The target is urease subunit gamma from Nitrososphaerota: MIDIQIIIKGEKAQNSFSQKYYYPHESDEEIFFNSVQLVIARIEKKLKINLNEVLTIFLDFLVREHRKKRDIDEIKENLSKLLTHDQVLIGVPELVKKIEFSGRIDLNPKFTIVLNEPILIPEYIIKA

The starting nanobody, numbered sequentially, is: EVQLVESGGGLVQAGGSLRLSCVASGIDFTYARLAWYRQPPGNERDWVATITLSLTDYADSVKGRFTVSRDNAKNTLYLQMNSLEPEDTATYYCWDIFDKIWGQGTLVTVSS

Computed backbone of the complex, before any changes:
């Protein structure tokens, strides 16, 4: 079960966006995971991805790591290292200055993760 | 539990080639951030290369000679080393950045 709200804030305060991801059963989750595979295929072909595709990748990573029982603080740290400017369409980093994930996965307690500037400049991928 | 096991090291003459492998277990390769490091005899570990979902980057000393790649179906990270030099002699380690796990290392010796 996936029940996550994503709130995005861009460079300007009026550039806010909210989206709910609600997949109560495994059959509902299959629709989401099929979309993930399409986005992964685009990334592997070195195509740049749009804002919705970025959210799809971040949510898939969050769900997988949370189901592995990885600590929330580690998930937050790793989310901020997942994608770089070279992987996204022009303007996407400016739309995604802040992301908040809130809700629950499976029968686990509710959580909140807030990321600031989660899309990295390529130089940060090297040594961390 | 995450484990990384390197292999493919050995003795090679200068100008030669080697391919190192790092087999991972207990890791989800989809989003893995993986790196090669090397430790020359009597020195610190040095970064060699990093690979993510679609991006690669290399230390200046190996650019154009080394290629990092991965096979997600085999959970295996590779380092193709061409035009080897005696200065490339080191123990080579794979590193999982997200899980913070090192492999045991594989020794590469490049003779002149």
């Amino acid at each position: 079960m996936i029940d996550i709200q994503i709130i995005i804030k861009g460079e300007k305060a009026q550039n806010s966006f909210s989206q709910k991801y609600y997949y109560p059963h495994e059959s509902d989750e299959e629709i989401f995971f099929n979309s993930v595979q399409l986005v992964i295929a685009r990334i592997e072909k070195k195509l740049k991805i749009n804002l919705n595709e970025v959210l799809t990748i971040f949510l898939d990573f969050l769900v997988r790591e949370h189901r592995k029982k990885r600590d929330i603080d580690e998930i937050k740290e790793n989310l901020s290292k997942l994608l770089t400017h070279d992987q996204v369409l022009i303007g996407v980093p400016e739309l995604v200055k802040k992301i908040e994930f809130s809700g629950r996965i499976d029968l686990n307690p509710k959580f909140t993760i807030v990321l600031n500037e989660p899309i990295l400049i390529p130089e940060y991928i090297i040594k961390a | 539990e995450v484990q990384l096991v390197e292999s493919g090291g050995g003795l090679v003459q200068a100008g030669g080639s080697l391919r190192l492998s790092c087999v991972a277990s207990g890791i989800d390769f989809t989003y893995a951030r993986l790196a090669w490091y090397r430790q020359p005899p009597g020195n610190e570990r040095d970064w060699v290369a990093t690979i993510t979902l679609s991006l690669t980057d290399y230390a200046d000393s190996v650019k154009g000679r080394f290629t990092v790649s991965r096979d997600n179906a085999k959970n295996t990270l590779y380092l193709q080393m061409n035009s080897l030099e005696p200065e490339d002699t080191a123990t080579y380690y794979c590193w999982d950045i997200f899980d913070k796990i090192w492999g045991q290392g594989t020794l590469v010796t490049v003779s002149s």

All structures and binding outcomes here are computer predictions, not measurements.

## Step 1: R33Y, D57L

In the binder's CDR1, R33 packs against target K81 and I125 and hydrogen-bonds to their backbones, while D57 in CDR2 touches target I126. If the binder takes on R33Y and D57L, its engagement will likely be severely impaired. The model cannot place this variant reliably, so contacts offer no explanation. The starting design remains the template for further mutation.

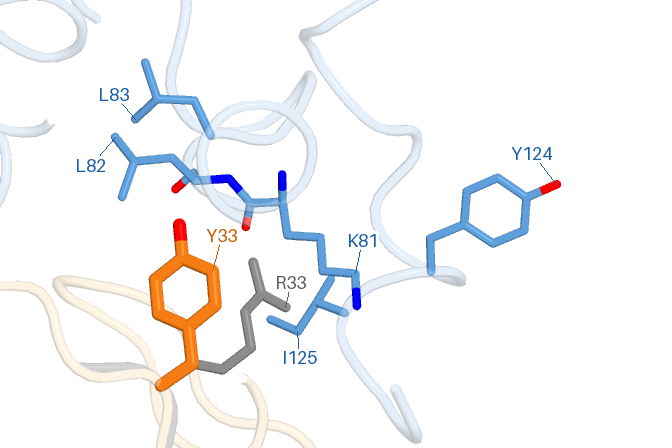
R33Y laid onto the starting pose near target K81 and I125, with the old side chain gray, the new orange and target residues blue. Only one of the repeated predictions is pictured each time, with dashes for its possible hydrogen bonds; the discussion ignores those that don't recur across predictions.

## Step 2: D28T, S54G, D99N

Binder D28 (CDR1) and D99 (CDR3) form salt bridges with target R64 and R70, respectively; S54 (CDR2) contacts target I43, K46 and Q87. Together, D28T, S54G and D99N greatly boost predicted binding and give the new template.

T28 packs against target R64 and hydrogen-bonds to E65, and N99 hydrogen-bonds to R70. G54 keeps only its backbone bond to target K46, while its neighbor L53 gains one to Q87. Neutral polar groups may suit this mixed-charge surface, and glycine may let CDR2 settle, though their shares cannot be separated.

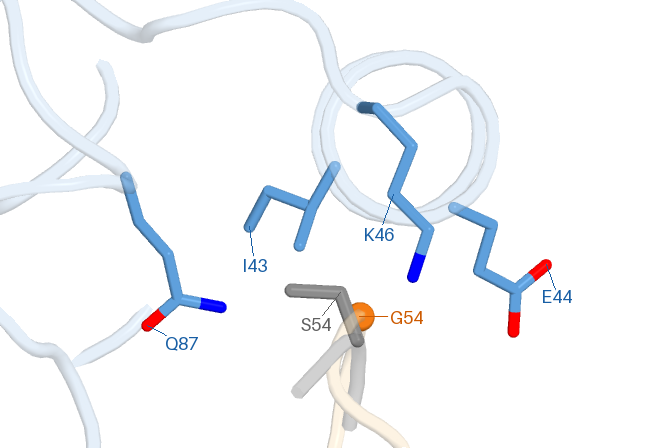
S54G near target I43, K46 and Q87.

## Step 3: T28V, Y31W

In CDR1, T28 contacts target R64 and E65, while Y31 lies against target I57, D60 and F61 and hydrogen-bonds to D60. The predicted consequence of T28V and Y31W is much weaker binding, and the template stands.

V28 touches target R64 and K68 but cannot bond to E65. W31 keeps tyrosine's contacts and adds target I40 and L82. More contact need not mean better fit: the larger ring may sit awkwardly.

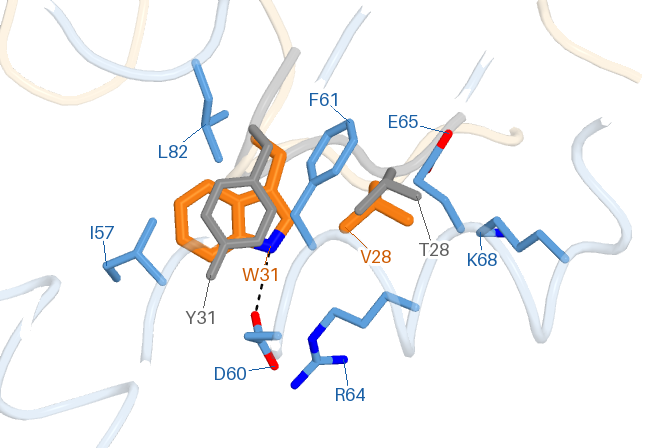
Y31W and T28V near target D60, F61, R64 and E65.

## Step 4: T30V, L55R, D57Y

T30 in CDR1 grazes target I40; in CDR2, L55 rests on target Q87 and D57 now lacks a steady partner. With mutations T30V, L55R and D57Y, modelled binding is enhanced, and all three enter the template.

V30 packs against target I40, R55 forms a salt bridge with target D86, and Y57 covers target I126. Each matches its partner's chemistry, so any could contribute.

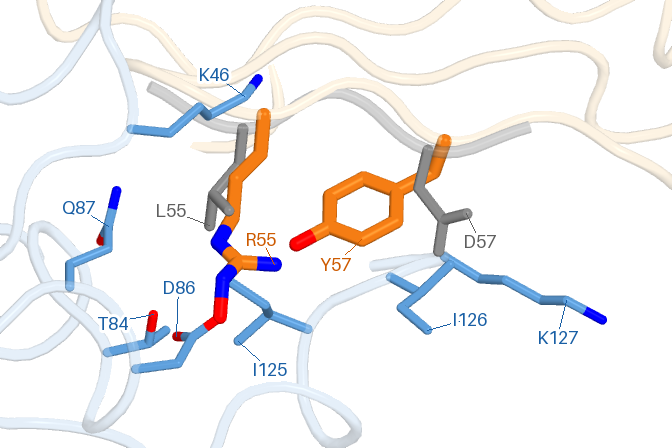
L55R and D57Y near target D86, Q87 and I126.

## Step 5: Y31N, F98W, K100R

Y31 holds the target's I57, D60 and F61. In CDR3, F98 nestles among target F61, N78, K81 and L82, and K100 brushes target E77. Predicted affinity following Y31N, F98W and K100R turns out far lower, so none is kept.

No dependable pose emerges. Removing one interface ring while enlarging the other is a plausible cause.

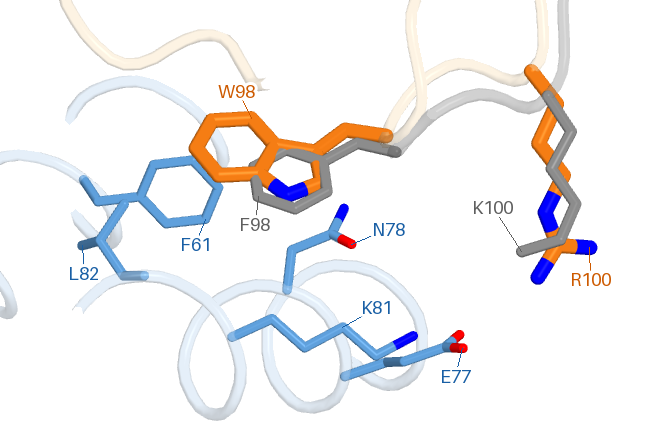
F98W and K100R near target F61, E77, N78 and K81.

## Step 6: G26L, Y31F, R55K

The backbone of G26 (CDR1) bonds to target R70, Y31 bonds to target D60, and R55 pairs with target D86. The expected affinity class for G26L, Y31F and R55K is compromised, leaving the template unchanged.

L26 and K55 retain those interactions. F31 keeps the ring packing but has no hydroxyl for target D60, a likely cost, although framework Y37 also loses a bond to the target's K127 backbone.

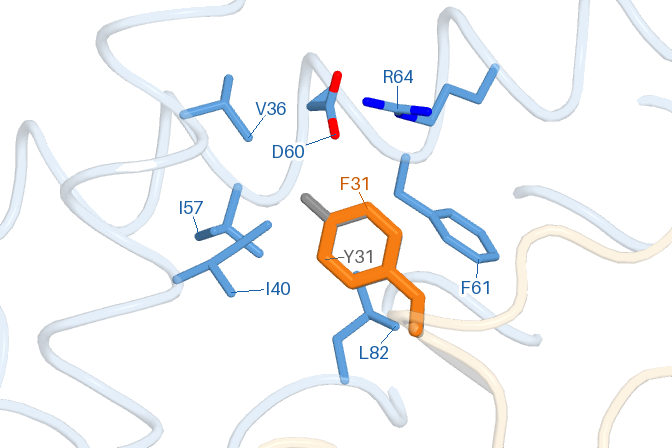
Y31F near target I57, D60 and F61.

## Step 7: I27W, L53F

I27 in CDR1 skims target K68 and R70. L53 in CDR2 packs against target I43 and E44, its backbone bonded to Q87. If the binder takes on I27W and L53F, engagement will likely be sharply impaired. Both are discarded.

W27 remains peripheral, while F53 reaches target I40, I43, I57, L82 and L83. The binder's G26 loses target R70 and its F98 loses target L82, suggesting that the added bulk displaces other loops.

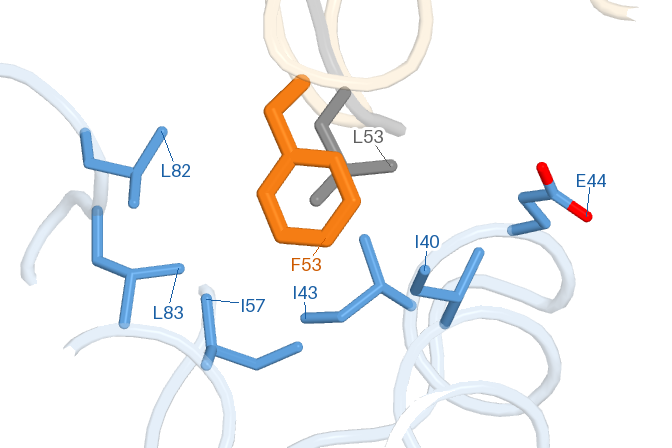
L53F near target I40, I43, I57 and L82.

## Step 8: V30S, R55S, F98D

V30 covers target I40, R55 pairs with target D86, and F98 occupies its site beside target F61. In this binder, V30S, R55S and F98D reduce predicted binding, and the template stays.

Both serines make only glancing contact, and D98 touches just target N78. These small polar side chains probably give up both hydrophobic burial and a useful charge pair.

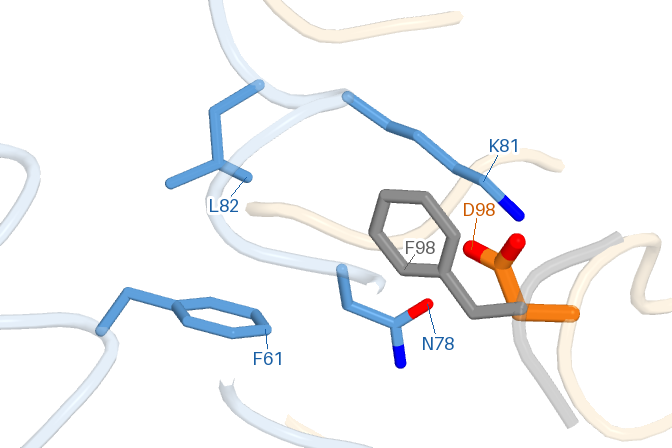
F98D near target F61, N78, K81 and L82.

## Step 9: T52G, I97D

T52 in CDR2 has no lasting target contact, and I97 in CDR3 rests on the target's terminal A128. The computed consequence of T52G and I97D is strengthened binding, and this variant becomes the template.

D97 forms a salt bridge with target K81, perhaps offsetting the positive charge of binder R33, now close to that lysine. Binder R55 gains a bond to the same lysine's backbone. G52 makes no steady contact, but could help through loop flexibility.

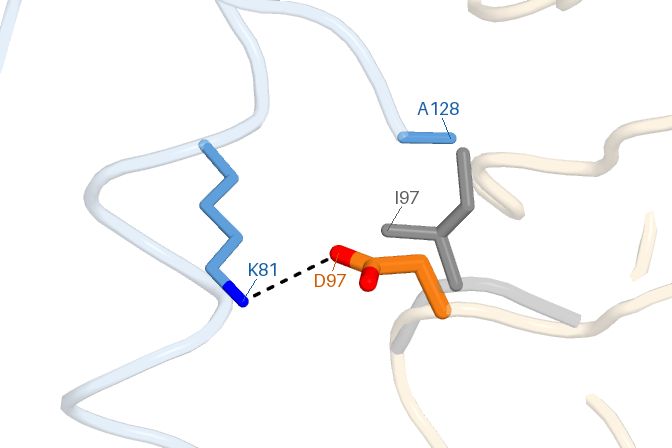
I97D near target K81 and A128.

## Step 10: T28V, R33Y, W95V

T28 contacts target R64 and E65, R33 sits near target K81, and W95 in CDR3 grazes target A128. With T28V, R33Y and W95V, predicted binding is roughly preserved, and the template is retained.

V28 again loses the bond to target E65, and V95 has no steady partner. Y33 removes the like-charge pairing and bonds to the backbones of target I125 and I126, so gains may balance losses. Tolerance of T28V here casts suspicion on Y31W in step 3; tolerance of R33Y suggests that step 1 reflects D57L or a different background.

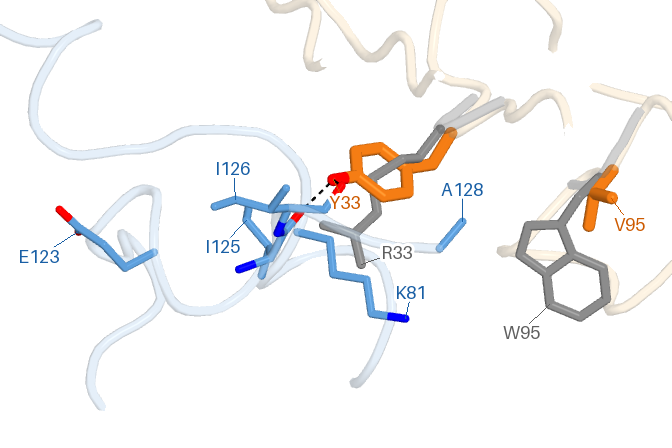
R33Y and W95V near target I125, I126 and A128.

## Step 11: I27P, R55G, F98V

I27 remains marginal beside target K68 and R70. R55 now bonds to target Q87 and the K81 and L82 backbones, and F98 touches target F61, N78, K81 and L82. Modelled affinity following I27P, R55G and F98V turns out much lower; the template holds.

G55 loses all steady contact and V98 keeps only target N78, probably weakening two anchors. Proline may also distort CDR1, whose bonds to target E65 and R70 disappear.

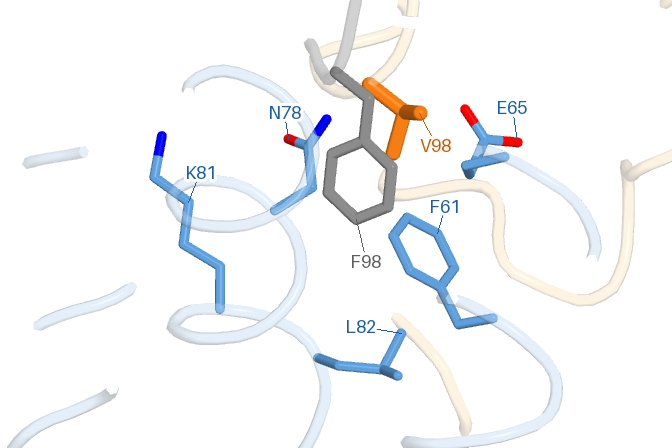
F98V near target F61, N78, K81 and L82.

## Step 12: G54S, F98Y, N99D

G54 bonds through its backbone to target K46, F98 fills its usual site, and N99 bonds to target R70. The predicted affinity class for G54S, F98Y and N99D is heavily compromised, and none is adopted.

S54 adds contact with target I43 and D99 restores the salt bridge to target R70, yet binder L53 loses its bond to target Q87. Y98 packs only against target F61 and N78. Undoing two mutations from step 2 may undo a favorable loop arrangement, with tyrosine possibly adding to the cost.

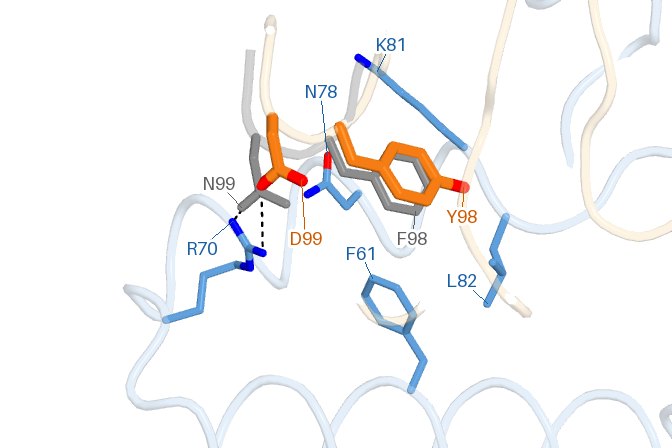
F98Y and N99D near target F61, R70 and N78.

## Step 13: V30I, Y57D, N99H

V30 touches target I40, Y57 no longer has a steady partner, and N99 bonds to target R70. If the binder takes on V30I, Y57D and N99H, engagement will likely be about the same, so the template persists.

I30 still covers target I40, D57 touches target I126, and H99 both bonds to and packs against target R70. The first and last conserve their roles, and position 57 appears not to need a ring.

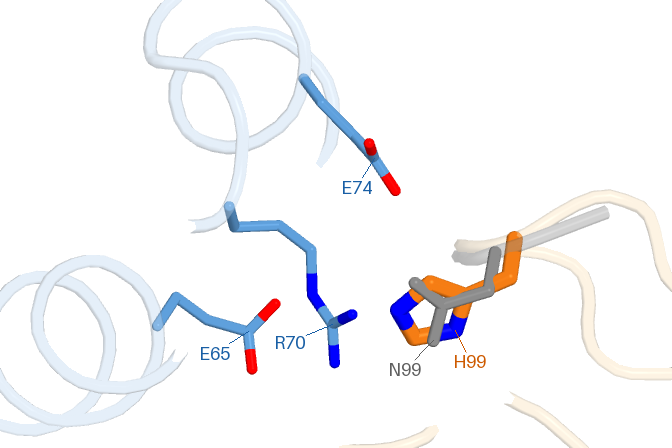
N99H near target E65, R70 and E74.

## Step 14: R55A, F98Y

R55 reaches target K81, L82, T84 and Q87, while F98 packs beside target F61 and bonds through its backbone to N78. Here R55A and F98Y reduce computed binding and are set aside.

A55 is too short for arginine's hydrogen bonds. Y98 keeps all four packing partners but loses the bond to target N78. Either loss could account for the decline.

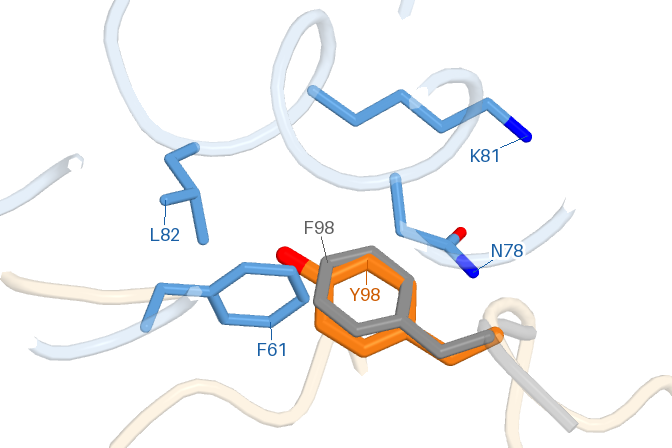
F98Y near target F61, N78, K81 and L82.

## Step 15: G26D, Y31F, Y57F

G26 bonds to target R70, Y31 bonds to target D60, and Y57 has no stable contact. The expected consequence of G26D, Y31F and Y57F is weakened binding, with no change of template.

D26 loses target R70, while F57 packs against target P122 and I126. F31 packs widely but again cannot bond to target D60. The parallel with step 6 suggests that the hydroxyl matters, though both variants also replace G26.

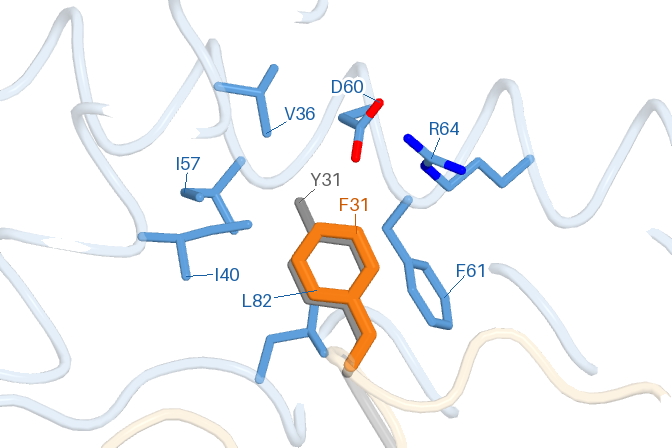
Y31F near target I57, D60, F61 and R64.

## Step 16: T28R, L53V, N99T

T28 contacts target R64 and E65, L53 contacts target I43 and Q87, and N99 bonds to target R70. With T28R, L53V and N99T, predicted binding is greatly diminished, and the template stands.

R28 pairs with target D60 but brings positive charge close to R64. V53 keeps leucine's contacts, while T99 only brushes target R70. Repulsion and the lost hydrogen bonds probably outweigh the new salt bridge.

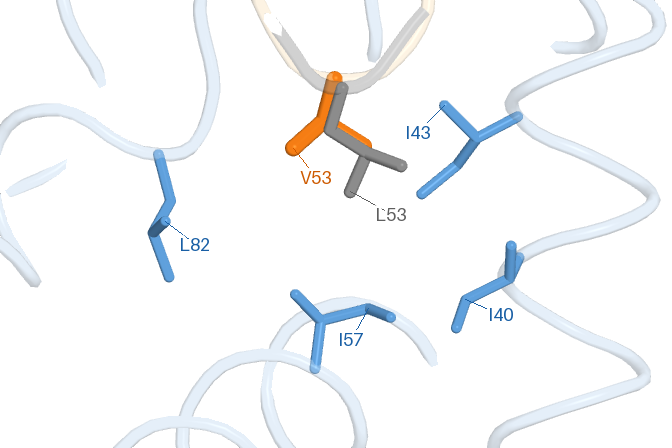
L53V near target I40, I43, I57 and L82.

## What the predictions favor

The best design is the template from step 9, carrying D28T, T30V, T52G, S54G, L55R, D57Y, I97D and D99N. It is confidently posed and predicted to bind far better than the start: EVQLVESGGGLVQAGGSLRLSCVASGITFVYARLAWYRQPPGNERDWVATIGLGRTYYADSVKGRFTVSRDNAKNTLYLQMNSLEPEDTATYYCWDDFNKIWGQGTLVTVSS

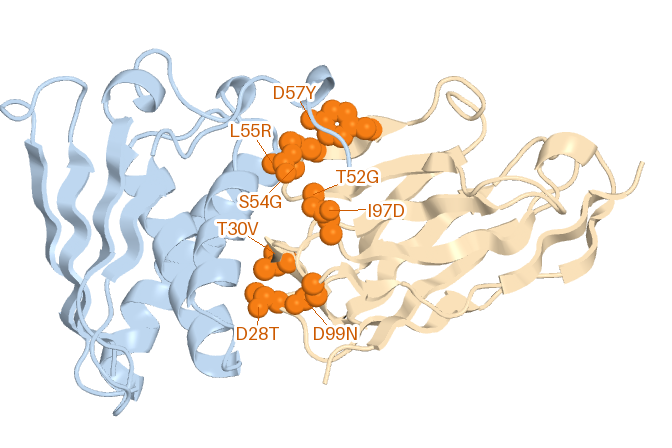
The final complex, with the target pale blue, the binder pale orange and side chains that differ from the start as orange spheres.

Because mutations come in groups, individual preferences remain inferences. The predictions favor two aromatic anchors flanking target F61: tyrosine at binder position 31, whose hydroxyl meets target D60, and phenylalanine at 98, against target N78, K81 and L82. Every variant replacing either fares worse. Aliphatic side chains suit the nearby hydrophobic patch, with valine or isoleucine at 30 for target I40 and leucine at 53 for target I43.

Around this core, the model favors arginine at binder position 55 for the target's K81 to Q87 stretch, aspartate at 97 for target K81, a small neutral residue at 28, and asparagine or histidine at 99 for target R70. Glycines at 26 and 54 accompany useful backbone bonds, while positions 33 and 57 show some tolerance in later templates.

The predictions discourage larger rings at binder positions 31, 53 and 98, short side chains at 55 and 98, and positive charge beside target R64. Extra contacts and salt bridges appear to help only when the existing anchors stay seated.